# Substitutions at a nanobody interface with the Era KH domain

The target is the KH type-2 domain of the GTPase Era from Leuconostoc citreum.

Target sequence: TRQEVPHSVAVVIDKIAREDEEKIHIQASIIVERPTQKNIIIGKQGTMIKNIGTRARKDIERLMGDKVFLETWVKVEP

Starting nanobody, numbered sequentially along the chain: QVQLVESGGGLVQAGDSLRLSCAASGRTSGIRSMGWFRQALGKEREFVAVIFFVFDTTYYTDSVKGRFTISRDNAKNTVYLQMNSLKPEDTAVYYCARKDPSGISNIQVEGDYDYWGQGTQVTVSS

Co-folded model of the target and the binder:
């Protein structure tokens, strides 16, 4: 069964940097409206945020054709 | 093989400053980022600050922005946390953490860091 993604989640790319010919570093903010949503997405083990990141990284690698290192963090912005 | 050693902790009064150091030894090539977490008595360990070795990009938890500065000395494989305007709420054991390359990570998730130091106590009295 597919888990529904919260409607209030936004993703903002903060920085894209080419490390060398083969690698791109991406830093991204994941924005939620409430602290409880942050706790849910991160959880103690980081499972949901890791799944989101894995999916995003695969999509970015497909679009760009380069190996991607993706760093995320969750911010609360009401 | 990889070792992180924190130093610089101590007992200070509110309003004081401290500078924490974290020296990395063993395999020092390939470090992606290094950062600091802290754990107050009876609480879960929380993210404080991180510096990425790509372009020295930094991030801070909201409660320390403007007061704490993370920096590094690449020649010494050492990361520093300059803590200014300390408050009793900053009292905690501060842990250095190191991240090596991986395809994804989240800076707030402890499990995404590969190596940890033993911690250094910071106590801020009112």
């Amino acid at each position: 069964t597919r888990q529904e993604v919260p409607h209030s989640v936004a993703v903002v790319i903060d920085k894209i940097a080419r490390e060398d010919e083969e690698k791109i570093h991406i830093q991204a903010s994941i924005i939620v409206e409430r602290p409880t949503q942050k706790n849910i997405i991160i959880g103690k083990q980081g499972t949901m945020i890791k799944n989101i990141g894995t999916r995003a990284r695969k999509d970015i690698e497909r679009l760009m054709g380069d190996k991607v290192f993706l760093e995320t963090w969750v911010k609360v912005e009401p | 093989q990889v070792q992180l050693v924190e130093s610089g902790g101590g007992l200070v009064q509110a309003g004081d400053s401290l500078r924490l150091s974290c020296a990395a030894s063993g395999r020092t090539s390939g470090i992606r980022s290094m950062g600091w977490f802290r754990q107050a008595l009876g609480k879960e360990r929380e993210f404080v600050a991180v510096i990425f070795f790509v372009f020295d990009t930094t991030y801070y938890t909201d409660s320390v922005k403007g007061r704490f500065t993370i920096s590094r000395d690449n020649a010494k494989n050492t990361v520093y946390l300059q803590m200014n305007s300390l408050k009793p709420e900053d009292t905690a054991v501060y842990y250095c953490a190191r991240k090596d390359p991986s395809g994804i990570s989240n800076i707030q998730v402890e499990g995404d860091y590969d190596y940890w130091g033993q911690g250094t106590q910071v106590t801020v009295s009112s």

All structures and effects described here are computed predictions, and no binding has been measured.

## CDR2 and the target's strands

The CDR2 substitution F52L is predicted to be advantageous. Leucine lies against target Q27 and E71, as phenylalanine does, so a smaller, nonaromatic side chain may fit more easily between these polar strand residues. Elsewhere, the backbone of binder G103 gains a hydrogen bond to target R57, while binder V54 leaves target E19 and binder Y59 loses its hydrogen bond to target Q27. This mutant becomes the template, the design on which further substitutions are made and against which they are judged.

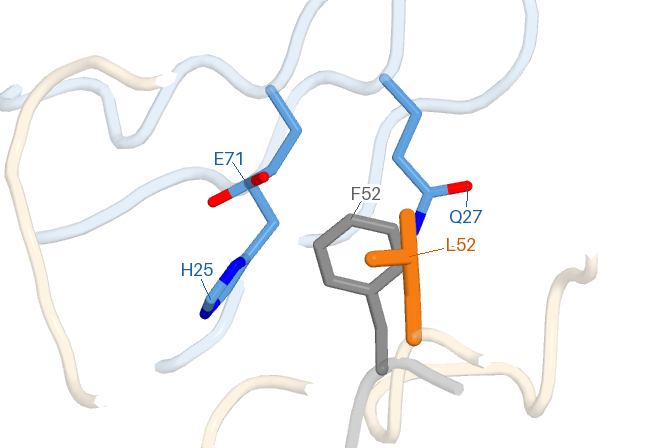
F52L near target H25, Q27 and E71, with the old side chain gray, the new one orange and target residues blue. The close-ups each come from a single predicted structure, whose polar contacts are dashed; the discussion ignores those that don't recur across predictions.

F55Y/T57N is predicted to be tolerated, and the template stays as it is. Binder Y55 covers target K15 and A17 just as phenylalanine does, and binder N57 takes over threonine's hydrogen bond to target Q27. Each substitution preserves the character of its position, one aromatic and the other small and polar, which probably explains the unchanged result.

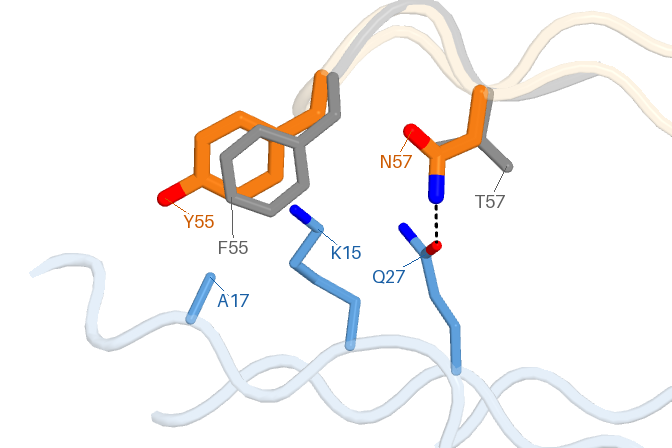
F55Y/T57N beside target K15, A17 and Q27.

## CDR3 and the neighboring CDR2 surface

Computed binding is essentially unchanged by G103Y, which is not carried forward. The backbone hydrogen bond between this CDR3 position and target L70 survives. Tyrosine trades glycine's hydrogen bond to target R57 for packing against target R57, K67 and F69 and a hydrogen bond to K67. There appears to be room for a ring, but the added contact brings no net benefit.

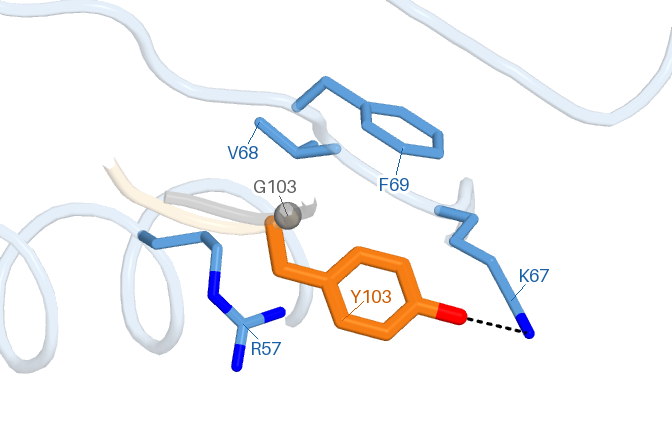
G103Y with target R57, K67, V68 and F69.

V109E gives a predicted loss and is discarded. Valine and glutamate both rest against G46 in a target loop, but the carboxylate finds no salt bridge, and binder Q108 loses touch with target I42. A plausible cost is that a charged group is partly shielded from water with no partner to compensate.

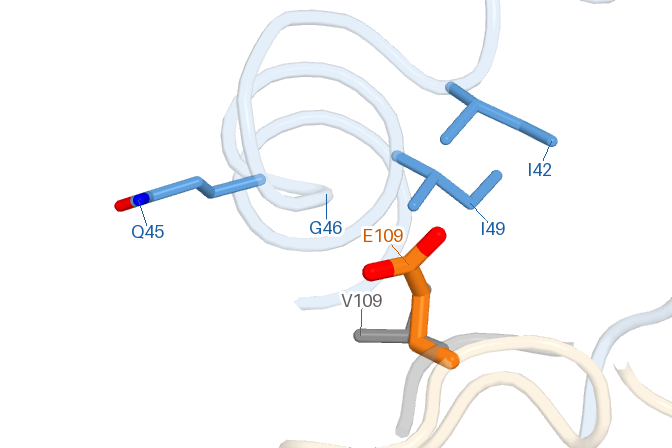
V109E near target I42, Q45, G46 and I49.

In CDR2, F55S/Y59I is computed to be unfavorable. Binder S55 still touches target K15 and adds a hydrogen bond to target Q27, but lacks the ring's reach to target A17. Binder I59 stays against target W73. Removing aromatic surface at either position could weaken the packing, and this mutant does not separate the two effects.

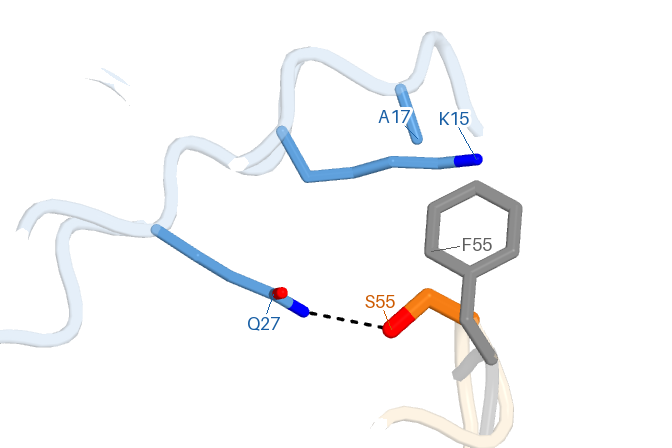
F55S beside target K15, A17 and Q27.

With L52F/Q108N, computed binding goes down sharply. The restored binder F52 touches target E71 but no longer Q27. Binder N108, a methylene shorter than glutamine, keeps the contact with target W73 and the hydrogen bond to the backbone of target V74, yet gives up packing against target I42 and V74. Undoing F52L probably accounts for part of the loss, and its size suggests that glutamine's reach matters too.

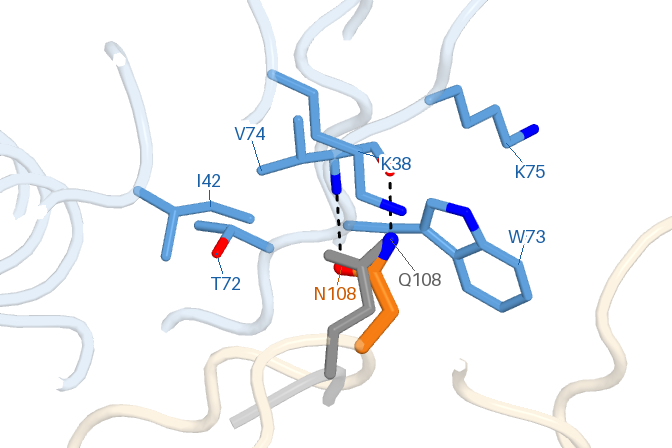
Q108N among target K38, I42, W73 and V74.

S105Y is computed to be neutral, so the template retains serine. The main chain at this position still pairs with that of target L70 and T72. Tyrosine also maintains a hydrogen bond to target E71 and leans against that residue, although a further hydrogen bond to T72 disappears. Strand pairing relies on backbone atoms, which may be why so different a side chain is accepted.

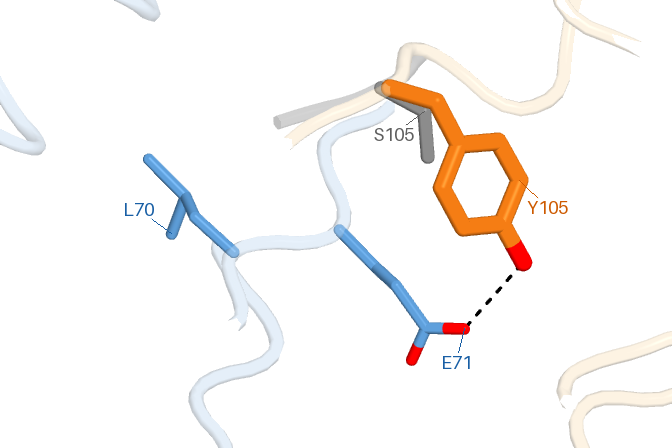
S105Y next to target L70 and E71.

The CDR3 mutant K99I/N106V is predicted to be damaging. Binder K99 forms a salt bridge with target E71, whereas isoleucine makes no lasting contact with the target. Binder V106 remains against target I49 but cannot reproduce asparagine's hydrogen bonds to the backbone and side chain of target T72. Both substitutions replace a paired polar group with hydrocarbon, and either could be responsible.

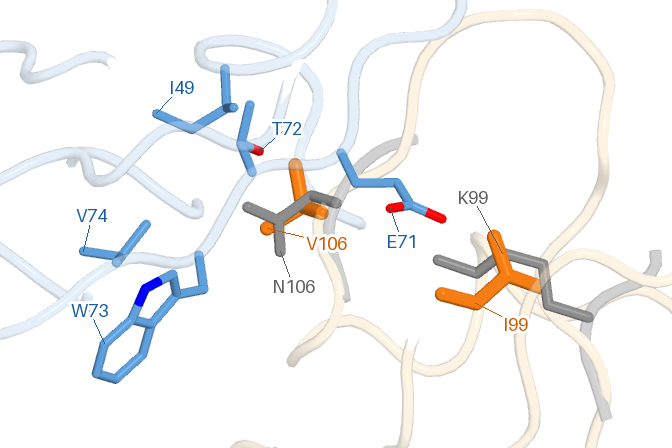
K99I/N106V with target I49, E71, T72, W73 and V74.

Computed binding goes down with Y59D alone. Aspartate still touches target W73, and nearby contacts even expand, with binder F55 reaching target I16 and H25 and binder T57 reaching target K15. The contacts therefore do not explain the loss. One possibility is that a short, charged side chain is a poorer neighbor for the tryptophan than a broad tyrosine ring.

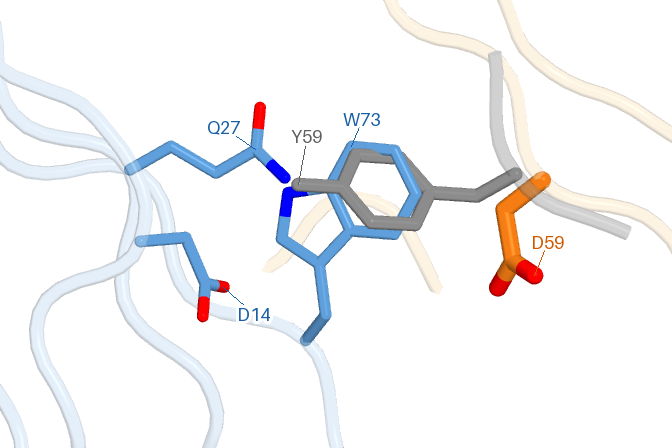
Y59D near target D14, Q27 and W73.

## The target's helical face and the strand bearing W73

I104F/I107Y is computed to be unfavorable. Binder I104 touches target G53, in a helix, and L70, in a strand; phenylalanine keeps these contacts and spreads to target I49, K50 and T72. Binder Y107 lies against target E71, abandoning isoleucine's contact with target W73 and its backbone hydrogen bond with target T72. Disrupted strand pairing may outweigh the extra packing, though either bulky ring could be the cause.

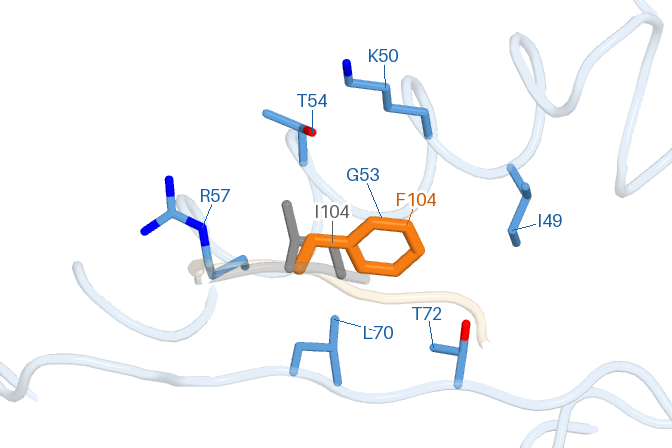
I104F among target I49, K50, G53, L70 and T72.

On its own, I104N is predicted to be tolerated, leaving the template unchanged. Asparagine stays against target G53 and L70 and adds hydrogen bonds to target T54 and R57, while binder G103 loses its own bond to R57. This site between helix and strand apparently does not require a large hydrophobic residue, perhaps because its rim offers polar partners.

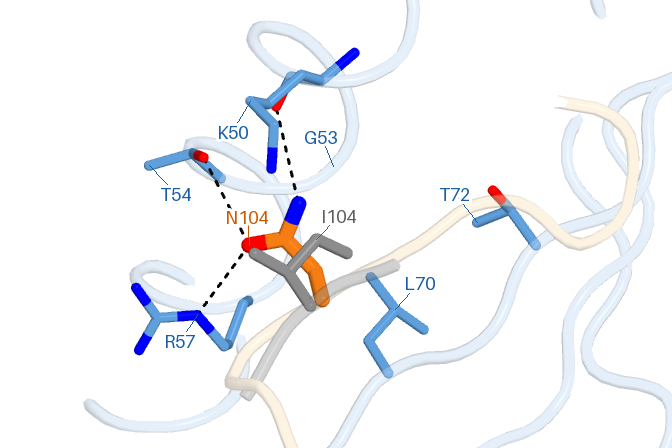
I104N with target G53, T54, R57 and L70.

A large predicted loss follows from Y59R/Q108T. Binder R59 stays on target W73 and gains a salt bridge to target D14. Binder T108 also touches W73, but loses glutamine's packing against target I42 and V74 and its hydrogen bond to the V74 backbone. As in L52F/Q108N, a shorter residue at binder position 108 accompanies a steep decline, although a cost from the arginine cannot be excluded.

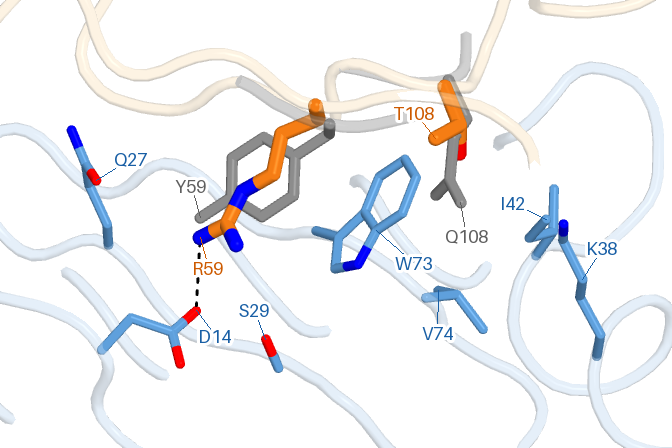
Y59R/Q108T near target D14, Q27, I42, W73 and V74.

With I104A/I107L, computed binding goes up, and this mutant becomes the template. Binder A104 sits against target G53 and R57, where isoleucine meets G53 and L70. Binder L107 preserves the backbone pairing with target T72 and the contact with target W73, adding packing and a backbone hydrogen bond to target E71. In CDR2, F55 extends to target I16 and H25, and T57 to target K15. Less bulk against the helix, or leucine's more distant branch point, may let the loop settle better, but neither substitution is tested alone.

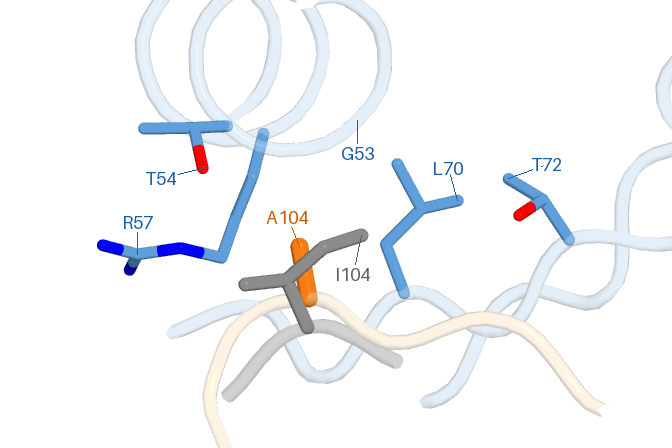
I104A beside target G53, T54, R57, L70 and T72.

G103P leaves computed binding about level and is not adopted. Proline keeps the backbone hydrogen bond with target L70 and rests against target R57. Meanwhile binder A104 slips from target G53, and binder L107 no longer packs against target E71, so gains and losses may cancel. That both proline and tyrosine are accepted suggests glycine's flexibility is not essential here.

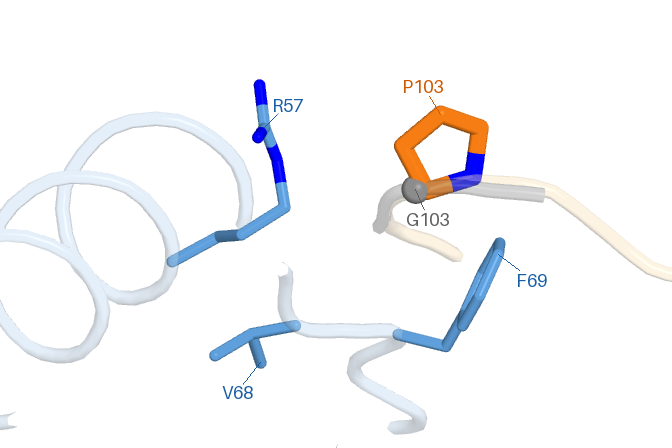
G103P near target R57, V68 and F69.

V54H/N106Q is predicted to be strongly damaging. Binder H54 touches target H25, as valine does. Binder Q106 still meets target I49, but the hydrogen bonds to target T72 are gone, and CDR2 loses contacts with target K15, I16 and Q27. The extra methylene probably carries the amide out of register. The same bonds to T72 vanish in K99I/N106V, which supports a role for asparagine, though both mutants contain a second substitution.

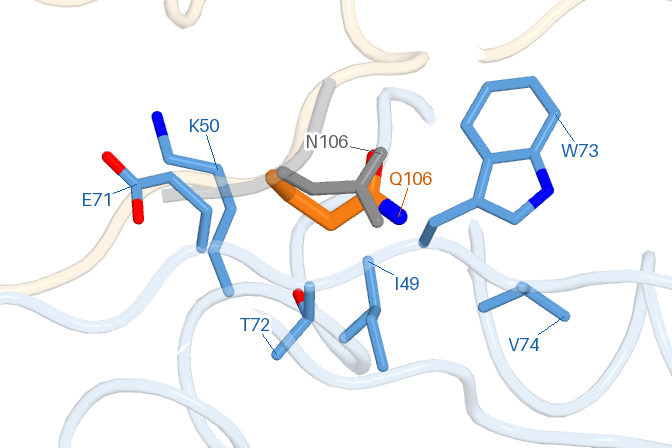
N106Q among target I49, K50, E71 and T72.

## CDR1 and the CDR3 strand

R32Y/V109S yields a predicted gain and is taken as the new template. In CDR1, R32 touches target F69, hydrogen bonds to its backbone and forms a salt bridge with target E71, whereas tyrosine has no persistent partner on the target. Binder S109 only grazes target G46, against which valine rests. These local losses do not explain the gain. It may instead come from a resettling of the loops, since binder I31 now meets target E19, binder P101 meets target H25 and binder A104 meets target L70. The share of each substitution is unknown.

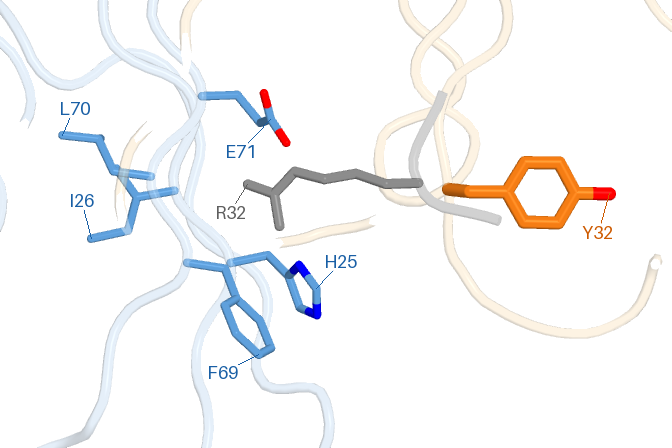
R32Y with target H25, I26, F69, L70 and E71.

G103V/L107I is computed to be highly unfavorable, and the template is retained. Binder V103 keeps the backbone bond with target L70 and touches target R57, much as the tolerated proline does. Binder I107 holds on to target T72 and W73 but loses leucine's contact with target E71. Farther away, binder I31 leaves target E19, and binder F55 leaves target H25 and I26. Placing β-branched residues at both positions may shift how the nanobody sits, though the damage cannot be assigned to either one.

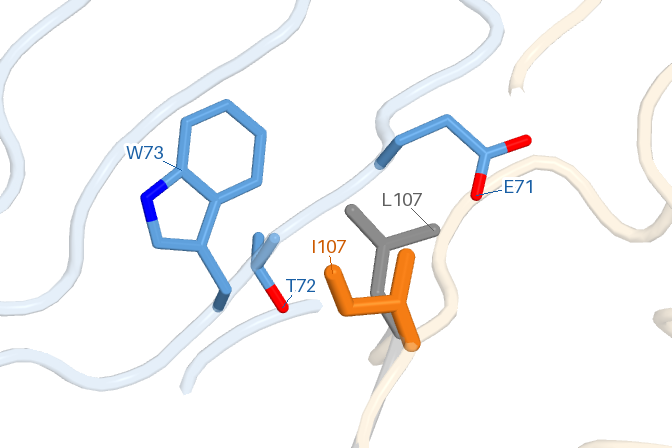
L107I beside target E71, T72 and W73.

## The interface as a whole

The best design is the last template, R32Y/F52L/I104A/I107L/V109S. It shows a large predicted gain over the starting nanobody, and its interface is modelled with confidence.

Final sequence: QVQLVESGGGLVQAGDSLRLSCAASGRTSGIYSMGWFRQALGKEREFVAVILFVFDTTYYTDSVKGRFTISRDNAKNTVYLQMNSLKPEDTAVYYCARKDPSGASNLQSEGDYDYWGQGTQVTVSS

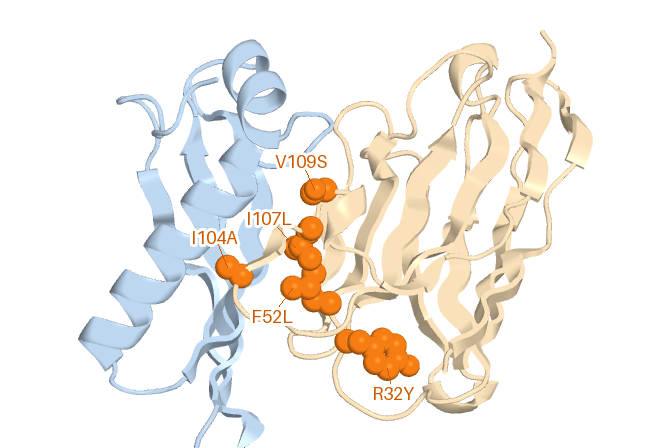
The final complex, with the target pale blue, the binder pale orange and side chains that differ from the start as orange spheres.

The predictions favor a binder whose CDR3 pairs with the target strand at L70 and T72, using the backbone of binder positions 103, 105 and 107. Along this segment they favor asparagine at 106 to hydrogen bond with target T72, leucine at 107 to span target E71 and W73, and glutamine at 108 to reach target I42 and V74. Alanine at binder position 104 suits the helical face when combined with L107, and binder K99 supplies a countercharge for target E71. These side-chain preferences are inferred from paired substitutions. Single substitutions show latitude for tyrosine or proline at binder position 103, asparagine at 104 and tyrosine at 105, without benefit.

In CDR2, the predictions favor leucine at 52 against target Q27 and E71, an aromatic ring at 55 over target K15 and A17, and tyrosine at 59 beside target W73. Binder Y32 and S109 are favored together despite making little direct contact. The changes to avoid are an acidic residue at binder position 59 or 109 and, as far as the paired mutants show, shortening Q108, replacing N106, placing rings at both 104 and 107, or combining V103 with I107. Added contact alone does not reliably raise computed binding, which appears to depend more on side chains that fit while leaving the strand pairing and its neighboring hydrogen bonds intact.